The starting design is an antibody Fv modelled against the helicase ATP-binding domain of PriA, a replication restart protein from Bacillus subtilis. All structures and binding effects described here come from computation, not from laboratory measurement.

Target: TLDSDEHKVFLLHGVTGSGKTEIYLQSIEKVLAKGKEAIVLVPEISLTPQMVNRFKGRFGSQVAVMHSGLSTGEKYDEWRKIHRKEVRLVVGARSAIFAPFENLGMIIIDEEHESSYKQEEMPRYHAKEVAIKRAEHHSCPVVLGSATPTLESYARAQKGVYELLSL

Starting design: VH: QVQLQQSGTELKKPGASVKISCKATGYFFKSSFMEWIKQRPGHGLEWIGEILVVFSLTNYNENFKGKATFTANTSSNTVYMQLSSLTSEDSAVYYCARFTGSLSLGYWGQGTLVTVSA VL: DIVMTQSQKFMSTSVGDRVSVTCKASQNVKNYLAWYQEKPGQSPKTLIYSASNRASGVPDRFTGSASGTDFTLTITNVQSEDLAEYFCQQHYGRQSTFGGGTKLEIK

A model of the two together, with the target as the first chain:
């Protein structure tokens, strides 16, 4: 269901340890097999070496990682990899939603309830809103993962605006 | 559709400074490497440098360090290049351009003529 | 700095001819090489990216090739609208550089 070529927002509801990450990995595998690209947003605090290693272990050199611990030069070099088509997957925090992929096939936002996805400083934006707009442009799915979905997201799933997937 | 609209022709005296704007219309301004290029008659194209807008990271050609300064205003989708301490050698057409996933400068502004004369 | 050398500053040809514009890199730039066309009164536009890939809308008569550090833009069946200056650009290094340009004149 997550490999649709349509702009569709899925709310993936599952507790920690329920298999959400493996669903992300399998979905990304299908996207990359189609020759398309993917963005995975993870809150900065959740972007651990273990999380990074799961993505790198699965996808090898096809992954760019964007987090606040990178030096200025490292951020520059990682962003260049995306532009140069040396990578087809970015895993990162809020600003990774701006990754310059031109053949985007999926956007995943893990822990979608996290307040850190909203930039309150000017210019203000919310990563979820940007993701939905990008996905509409590229006609690809957005997957919002959470053990504790926001009331807004849950209400949208109840109204059928988002498709709820429970684990 | 991405389009790049530059500010108009500038006539300046030696020693002055000039600030050229480049307004992007269209999609995904923040993700861009925005580059600046100088063209003097008989000298071809010269890469001045670039700004990665999302991180406000600049990378200058060594020959233009201290001469050119890049800034961006993300609320107006505009990048700027300021040229300081102008001399006659700064008289040129200046282009802004966007590096794209076609691995080249896929979108170019119309150019801004800067003339420096006493 | 990676120097890009276009040794021919001017070339003259006739409609229907085949012409080759060359560009030599001072060191290996892999395939991080683009070719641009600048027609009189117009901004440059991309012809070739990644050394050999034609940009969208570029006619098949434009071909890019590479051998080591030697890059070639070949134009077959030259048309009158190909009157332009042609530039190579490397973007392998953090310091990007252009070739000096080759002006193509059509008799």
């Amino acid at each position: 269901t997550l490999d649709s070529d349509e702009h569709k927002v899925f709310l993936l509801h599952g507790v920690t340890g329920s298999g959400k990450t493996e669903i992300y990995l399998q979905s990304i595998e299908k996207v990359l097999a189609k020759g398309k690209e993917a963005i995975v947003l993870v809150p900065e605090i959740s972007l651990t070496p273990q999380m990074v290693n799961r993505f790198k272990g699965r996808f090898g050199s096809q992954v760019a990682v964007m987090h606040s611990g990178l030096s200025t030069g490292e951020k520059y070099d990682e962003w260049r990899k995306i532009h140069r088509k040396e990578v087809r997957l970015v895993v990162g925090a809020r600003s990774a939603i701006f990754a310059p992929f031109e053949n985007l096939g999926m956007i995943i936002i893990d822990e979608e309830h996290e307040s850190s996805y909203k930039q309150e400083e000017m210019p203000r934006y919310h990563a979820k809103e940007v993701a939905i707009k990008r996905a509409e442009h590229h006609s690809c799915p957005v997957v919002l993962g959470s053990a504790t979905p926001t009331l807004e997201s849950y209400a949208r799933a109840q109204k059928g605006v988002y498709e709820l997937l429970s684990l | 559709q991405v389009q790049l609209q530059q500010s108009g022709t500038e006539l300046k005296k030696p020693g002055a400074s000039v600030k050229i704007s480049c307004k992007a219309t269209g999609y995904f301004f923040k993700s861009s490497f925005m580059e600046w290029i100088k063209q003097r008659p008989g000298h071809g194209l010269e890469w001045i440098g670039e700004i990665l807008v999302v991180f406000s990271l600049t990378n200058y050609n060594e020959n233009f360090k201290g001469k050119a300064t890049f800034t961006a205003n993300t609320s107006s989708n505009t990048v700027y290049m300021q040229l300081s301490s102008l001399t006659s050698e700064d008289s040129a057409v200046y282009y802004c351009a966007r590096f794209t996933g076609s691995l080249s400068l896929g979108y170019w502004g119309q150019g801004t003529l800067v003339t420096v004369s006493a | 700095d990676i120097v890009m050398t276009q040794s021919q500053k001017f070339m003259s040809t006739s409609v229907g001819d085949r012409v080759s514009v060359t560009c030599k890199a001072s060191q290996n730039v892999k395939n991080y090489l683009a070719w641009y066309q600048e027609k009189p009164g117009q901004s440059p536009k991309t012809l070739i990216y990644s050394a050999s890939n034609r940009a969208s809308g570029v006619p098949d008569r434009f071909t890019g090739s590479a051998s080591g550090t030697d890059f070639t833009l070949t134009i077959t069946n030259v048309q009158s609208e190909d009157l332009a200056e042609y530039f190579c650009q490397q973007h392998y290094g953090r310091q990007s550089t252009f070739g000096g340009g080759t002006k193509l004149e059509i008799k």

Binder residues carry the prefix H: (heavy chain) or L: (light chain) and are numbered sequentially along each chain. Target residues have no prefix.

The Fv sits across a target helix bearing Y76, D77, W79, R80, H83 and R84. CDR-H2 covers Y76 and W79, while CDR-H1 extends from the helix to F98, P100 and R134. CDR-H3 meets H83, R84 and the loop residues K85 and E102. The light chain supplies mostly polar contacts, to D77, R80, R84 and E86. Each trial edits the template, the best design so far, and is compared with it.

## Trial 1: H:S31M

Regarding the target, the H:S31M variant is predicted to be about as good a binder as the template. In CDR-H1, H:S31 hydrogen-bonds through its backbone to W79 and H83 and lies against F98 and P100. Methionine keeps all of this and also reaches R134. The extra reach brings no clear benefit, and the edit is set aside.

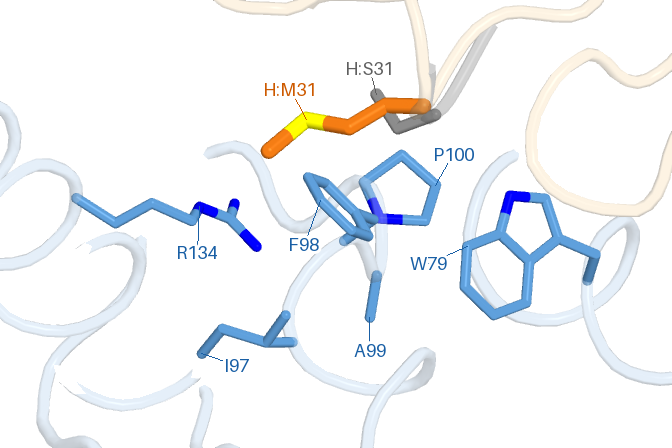
H:S31M near W79, F98, P100 and R134, with the old side chain gray, the new one orange and target residues blue. In every panel, a dashed line is a polar contact in that particular model; the text follows the consensus of the predictions, so the two can differ.

## Trial 2: H:F28V + H:F33Y + H:F99L + L:R94E

Introduce H:F28V + H:F33Y + H:F99L + L:R94E and what you get is a steep decline in predicted binding. In the template, H:F28 touches R134, H:F33 lies along Y76, W79, R80 and H83, H:F99 meets H83, and L:R94 forms a salt bridge with D77. The variant has no reliable pose to inspect. Losing aromatic surface and placing a negative charge near D77 are both plausible causes. The template stays.

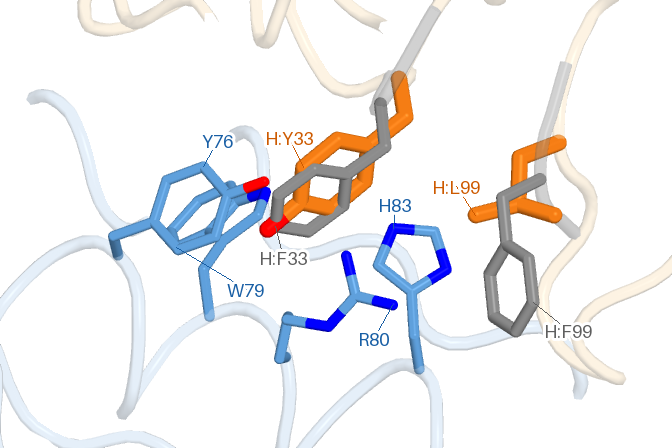
H:F33Y and H:F99L beside Y76, W79, R80 and H83.

## Trial 3: L:Y92K

The complex formed by the target and the binder bearing L:Y92K is predicted to be about as tight as with the template. This CDR-L3 position hydrogen-bonds to R80 and R84 through its backbone, which lysine does as well as tyrosine. The ring therefore seems dispensable, but the edit gains nothing and is not kept.

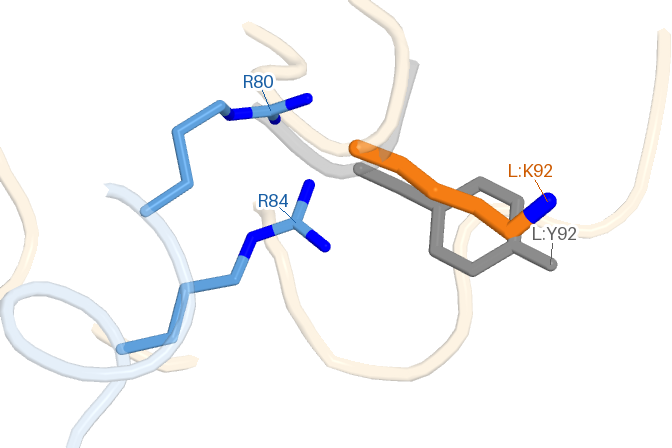
L:Y92K beside R80 and R84.

## Trial 4: H:Y27T + H:N59V + H:L103Y + L:R94A

When you put H:Y27T + H:N59V + H:L103Y + L:R94A into the binder, predicted affinity falls sharply. Beforehand, H:Y27 only grazes K133 and R134, H:N59 hydrogen-bonds to Y76, H:L103 rests on R84, and L:R94 pairs with D77. The variant cannot be placed with confidence. Valine and alanine lack the groups needed for that hydrogen bond and salt bridge, which may explain the loss. None of the edits is kept.

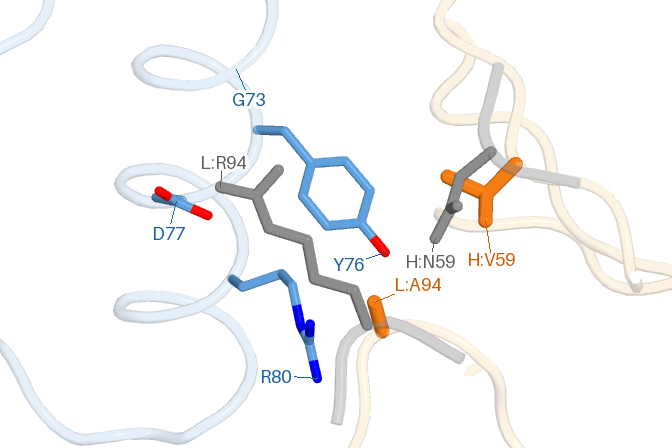
L:R94A and H:N59V near Y76, D77 and R80.

## Trial 5: H:K30L + H:S31M + H:G101P + H:Y107F

Regarding the target, the H:K30L + H:S31M + H:G101P + H:Y107F variant is predicted to be a better binder than the template. Leucine at H:30 keeps the lysine's contact with F98 and adds P123, a nonpolar pairing that suits it. H:M31 adds R134, though its backbone bonds to W79 and H83 disappear.

In CDR-H3, H:P101 trades the glycine's backbone bonds to K85 and E102 for packing against H83, K85 and E102. Its neighbor H:S102 gains hydrogen bonds to E102, perhaps because proline stiffens the loop. H:107 makes no lasting contact before or after. H:S31M made little difference alone, so the gain probably needs some of the other edits. All four enter the template.

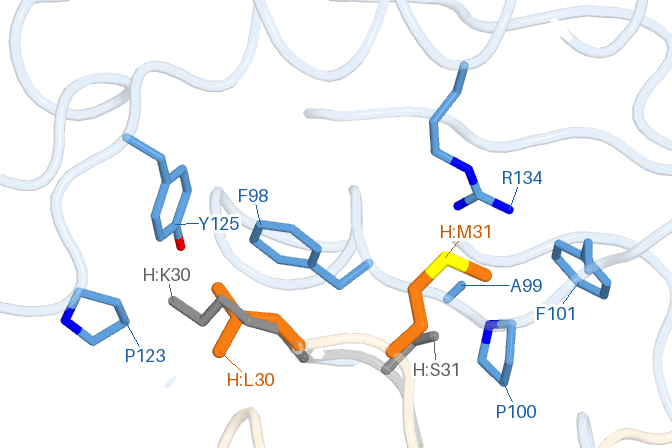
H:S31M and H:K30L near F98, P100, P123 and R134.

## Trial 6: H:M31Y

Introduce H:M31Y and what you get is a decline in predicted binding. Methionine touches F98, P100 and R134, whereas tyrosine retains only F98. Since serine and methionine both reach P100, the site seems to accommodate a small or flexible side chain more easily than a broad, rigid ring. H:M31 stays.

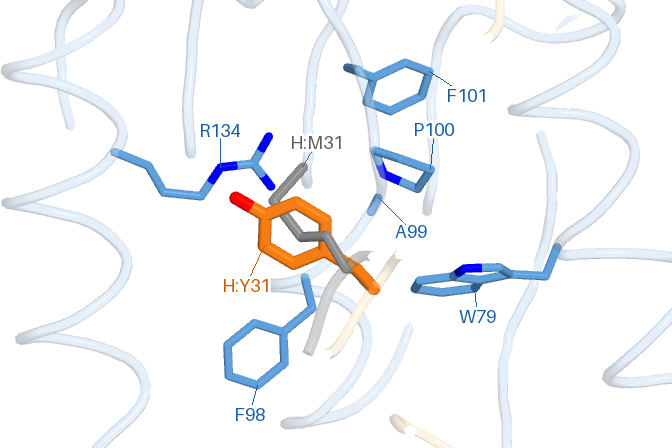
H:M31Y near F98, P100 and R134.

## Trial 7: H:L52W + L:G93E

The complex formed by the target and the binder bearing H:L52W + L:G93E is likely far looser than with the template. H:L52 ordinarily sits against W79, and the backbone of L:G93 bonds to R80. No dependable pose emerges after the edits. Tryptophan may crowd W79, or glutamate may disturb the CDR-L3 backbone despite offering R80 an opposite charge. Both are discarded.

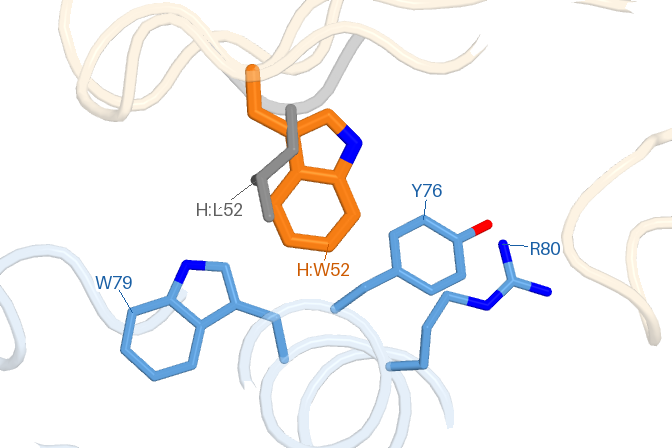
H:L52W beside Y76, W79 and R80.

## Trial 8: H:L30P

When you put H:L30P into the binder, predicted affinity falls sharply. H:L30 lies against F98 and P123, and this edit alone leaves the complex without a credible pose. Both lysine and leucine support a pose here, so the problem may be proline's restricted backbone and missing amide hydrogen, which could distort CDR-H1. Leucine remains.

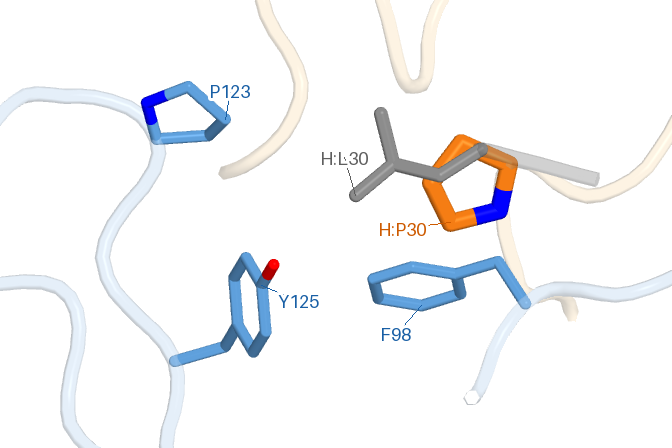
H:L30P near F98, P123 and Y125.

## Trial 9: H:Y27R + H:E50D + H:F99L + H:T100N

Regarding the target, the H:Y27R + H:E50D + H:F99L + H:T100N variant is predicted to be a worse binder than the template. H:27 exchanges packing on K133 for a hydrogen bond to H137, and the shorter H:D50 still bonds to Y76. In CDR-H3, H:L99 only brushes H83, where phenylalanine sat firmly, and H:100 shifts its faint contact from E102 to H83.

Nearby, H:P101 loses its packing on H83 and K85, and H:S102 loses its side-chain bond to E102. New contacts, including a backbone bond from H:P101 to H83, apparently fail to compensate for the rearranged loop. The template stays.

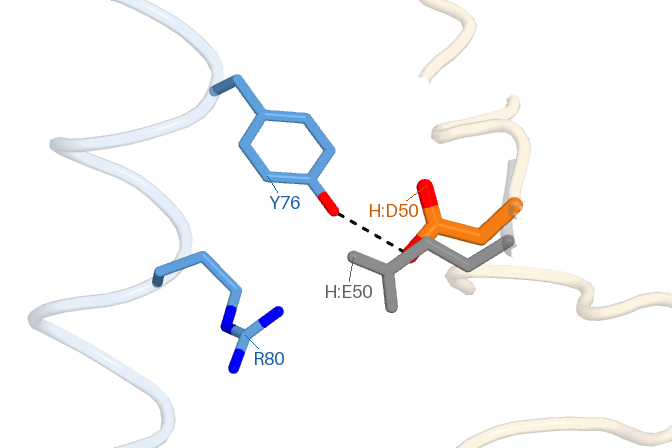
H:E50D beside Y76 and R80.

## Trial 10: H:F99R + L:Y32F + L:Y92I + L:R94L

Introduce H:F99R + L:Y32F + L:Y92I + L:R94L and what you get is a large decline in predicted binding. The edits replace the ring against H83, remove the CDR-L1 hydroxyl that bonds to E86, put a branched side chain where the backbone binds R80 and R84, and remove the charge paired with D77. With no trustworthy pose, the cause stays uncertain, though the lost polar partners are reasonable suspects. Nothing is carried forward.

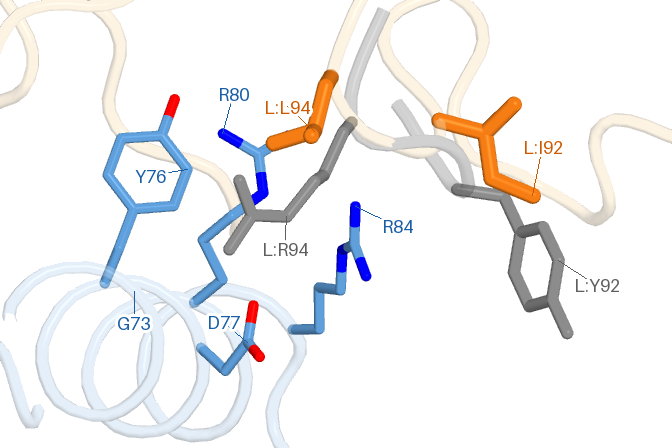
L:R94L and L:Y92I near Y76, D77, R80 and R84.

## Trial 11: H:L52G + H:T100H + H:P101H + L:R94V

The complex formed by the target and the binder bearing H:L52G + H:T100H + H:P101H + L:R94V is likely much looser than with the template. Glycine removes the side chain against W79, and valine cannot form the salt bridge to D77. Bulky histidines replace H:T100, which skims E102, and H:P101, which nestles against H83, K85 and E102. Any of these could matter, and the modelled pose is too uncertain to say which. The edits are dropped.

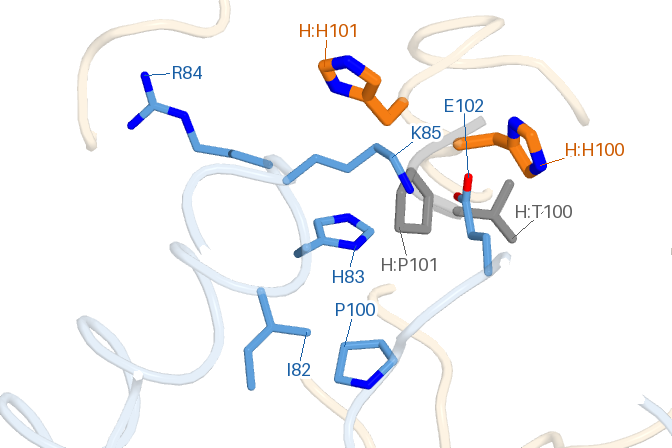
H:P101H and H:T100H near H83, K85 and E102.

## Trial 12: H:P101E + L:R94Y

When you put H:P101E + L:R94Y into the binder, predicted affinity falls. H:E101 gains a backbone bond to K85 and touches P100, but it leaves H83 and brings a negative charge beside E102. H:S102 loses its backbone bond to E102. L:Y94 lies against Y76 and R80, removing the arginine's like-charge encounter with R80 but also its salt bridge to D77. The losses seem to outweigh the gains, including new packing by H:L103 on H83 and R84. Neither edit is kept.

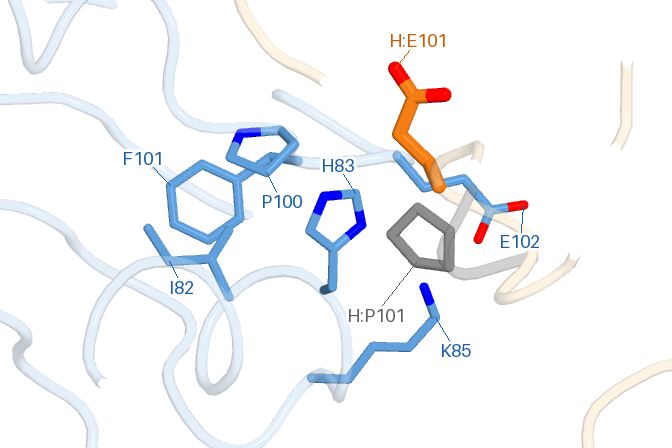
H:P101E near H83, K85, P100 and E102.

## Trial 13: H:Y27L + H:L30G + H:V54T + L:G93Y

Regarding the target, the H:Y27L + H:L30G + H:V54T + L:G93Y variant is predicted to be a far worse binder than the template. H:27 loses K133, H:30 loses F98 and P123, and H:54 loses W79 and F98, while L:Y93 preserves the backbone bond to R80. H:M31 also shifts from P100 and R134 toward W79 and H83, and H:F55 leaves M66.

Glycine has no side chain to pack, and threonine is more polar than valine, so the hydrophobic contact around F98 probably unravels. A new salt bridge between H:E35 and R84 does not rescue the variant, and the template stays.

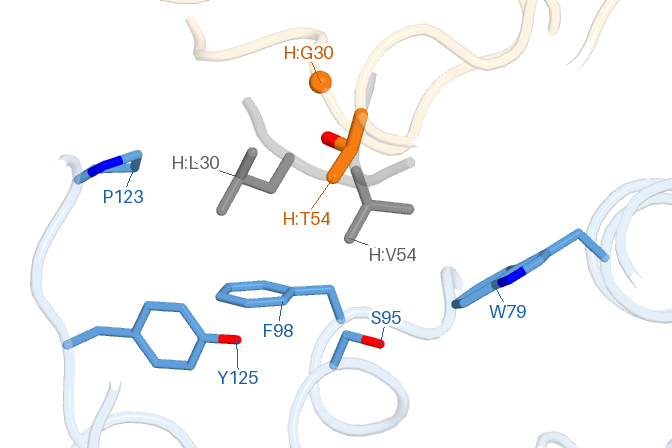
H:V54T and H:L30G near W79, F98 and P123.

## Trial 14: L:Y32H + L:Y92G

Introduce L:Y32H + L:Y92G and what you get is an improvement in predicted binding. Like tyrosine, L:H32 lies against R84 and E86 and hydrogen-bonds to E86. L:G92 keeps the backbone bond to R84 but loses the one to R80. These contacts do not explain the gain, although smaller residues might let the light chain settle more comfortably. Both edits enter the template, with the credit undivided.

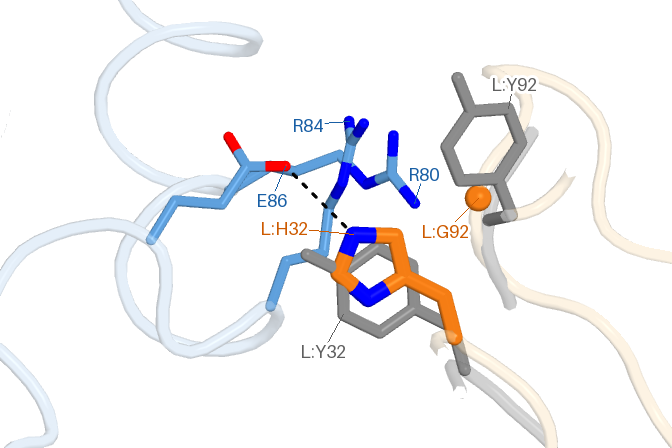
L:Y32H and L:Y92G beside R80, R84 and E86.

## Trial 15: H:L52I

The complex formed by the target and the binder bearing H:L52I is likely tighter than with the template. Leucine contacts W79, whereas isoleucine contacts both W79 and Y76, and nearby H:L57 gains K75. The two side chains are equal in size, so the benefit probably comes from shape: branching closer to the backbone lets isoleucine meet both rings. The edit is kept.

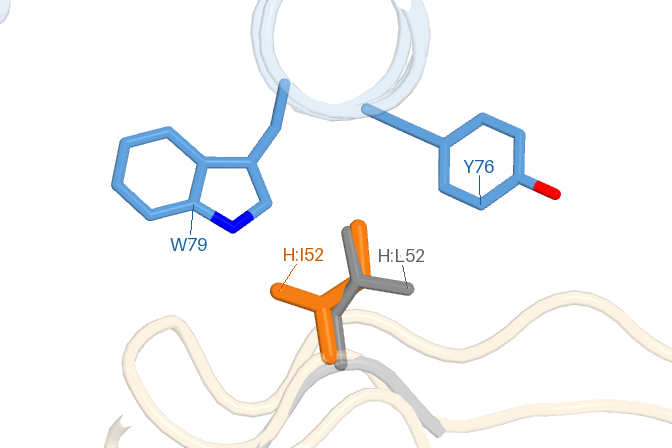
H:L52I beside Y76 and W79.

## The resulting design

The best design overall carries H:K30L + H:S31M + H:L52I + H:G101P + H:Y107F + L:Y32H + L:Y92G. It has a confidently modelled interface and is predicted to bind far better than the starting design.

Final design: VH: QVQLQQSGTELKKPGASVKISCKATGYFFLMSFMEWIKQRPGHGLEWIGEIIVVFSLTNYNENFKGKATFTANTSSNTVYMQLSSLTSEDSAVYYCARFTPSLSLGFWGQGTLVTVSA VL: DIVMTQSQKFMSTSVGDRVSVTCKASQNVKNHLAWYQEKPGQSPKTLIYSASNRASGVPDRFTGSASGTDFTLTITNVQSEDLAEYFCQQHGGRQSTFGGGTKLEIK

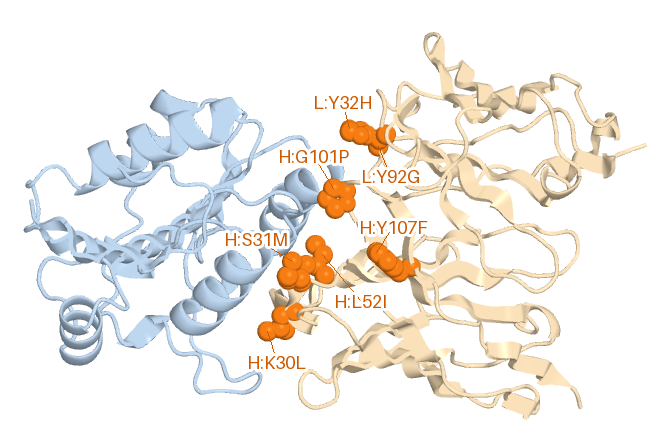
The whole final complex, with the target pale blue, the binder pale orange and side chains that differ from the start as orange spheres.

## What the target asks of a binder

The predictions favor nonpolar cover over Y76, W79 and F98. Isoleucine suits H:52, alongside H:V54, H:F55 and H:L57, while H:F28, H:L30 and H:M31 surround F98. Around H83, the favored design keeps the rings of H:F33 and H:F99 and places proline at H:101.

Polar partners complete the modelled interface: H:E50 and H:N59 for Y76, H:T100 and H:S102 for E102, L:H32 for E86, and L:R94 for D77. Every variant lacking that arginine has weaker predicted binding, although each carries other edits too. The backbone from L:91 to L:93 binds R80 and R84, and L:92 needs no large side chain.

The clearest things to avoid are proline at H:30 and tyrosine at H:31, each unfavorable alone. On the less certain evidence of combined edits, the predictions also disfavor tryptophan or glycine at H:52, replacing H:F99 or H:P101, and stripping away the nonpolar side chains around F98.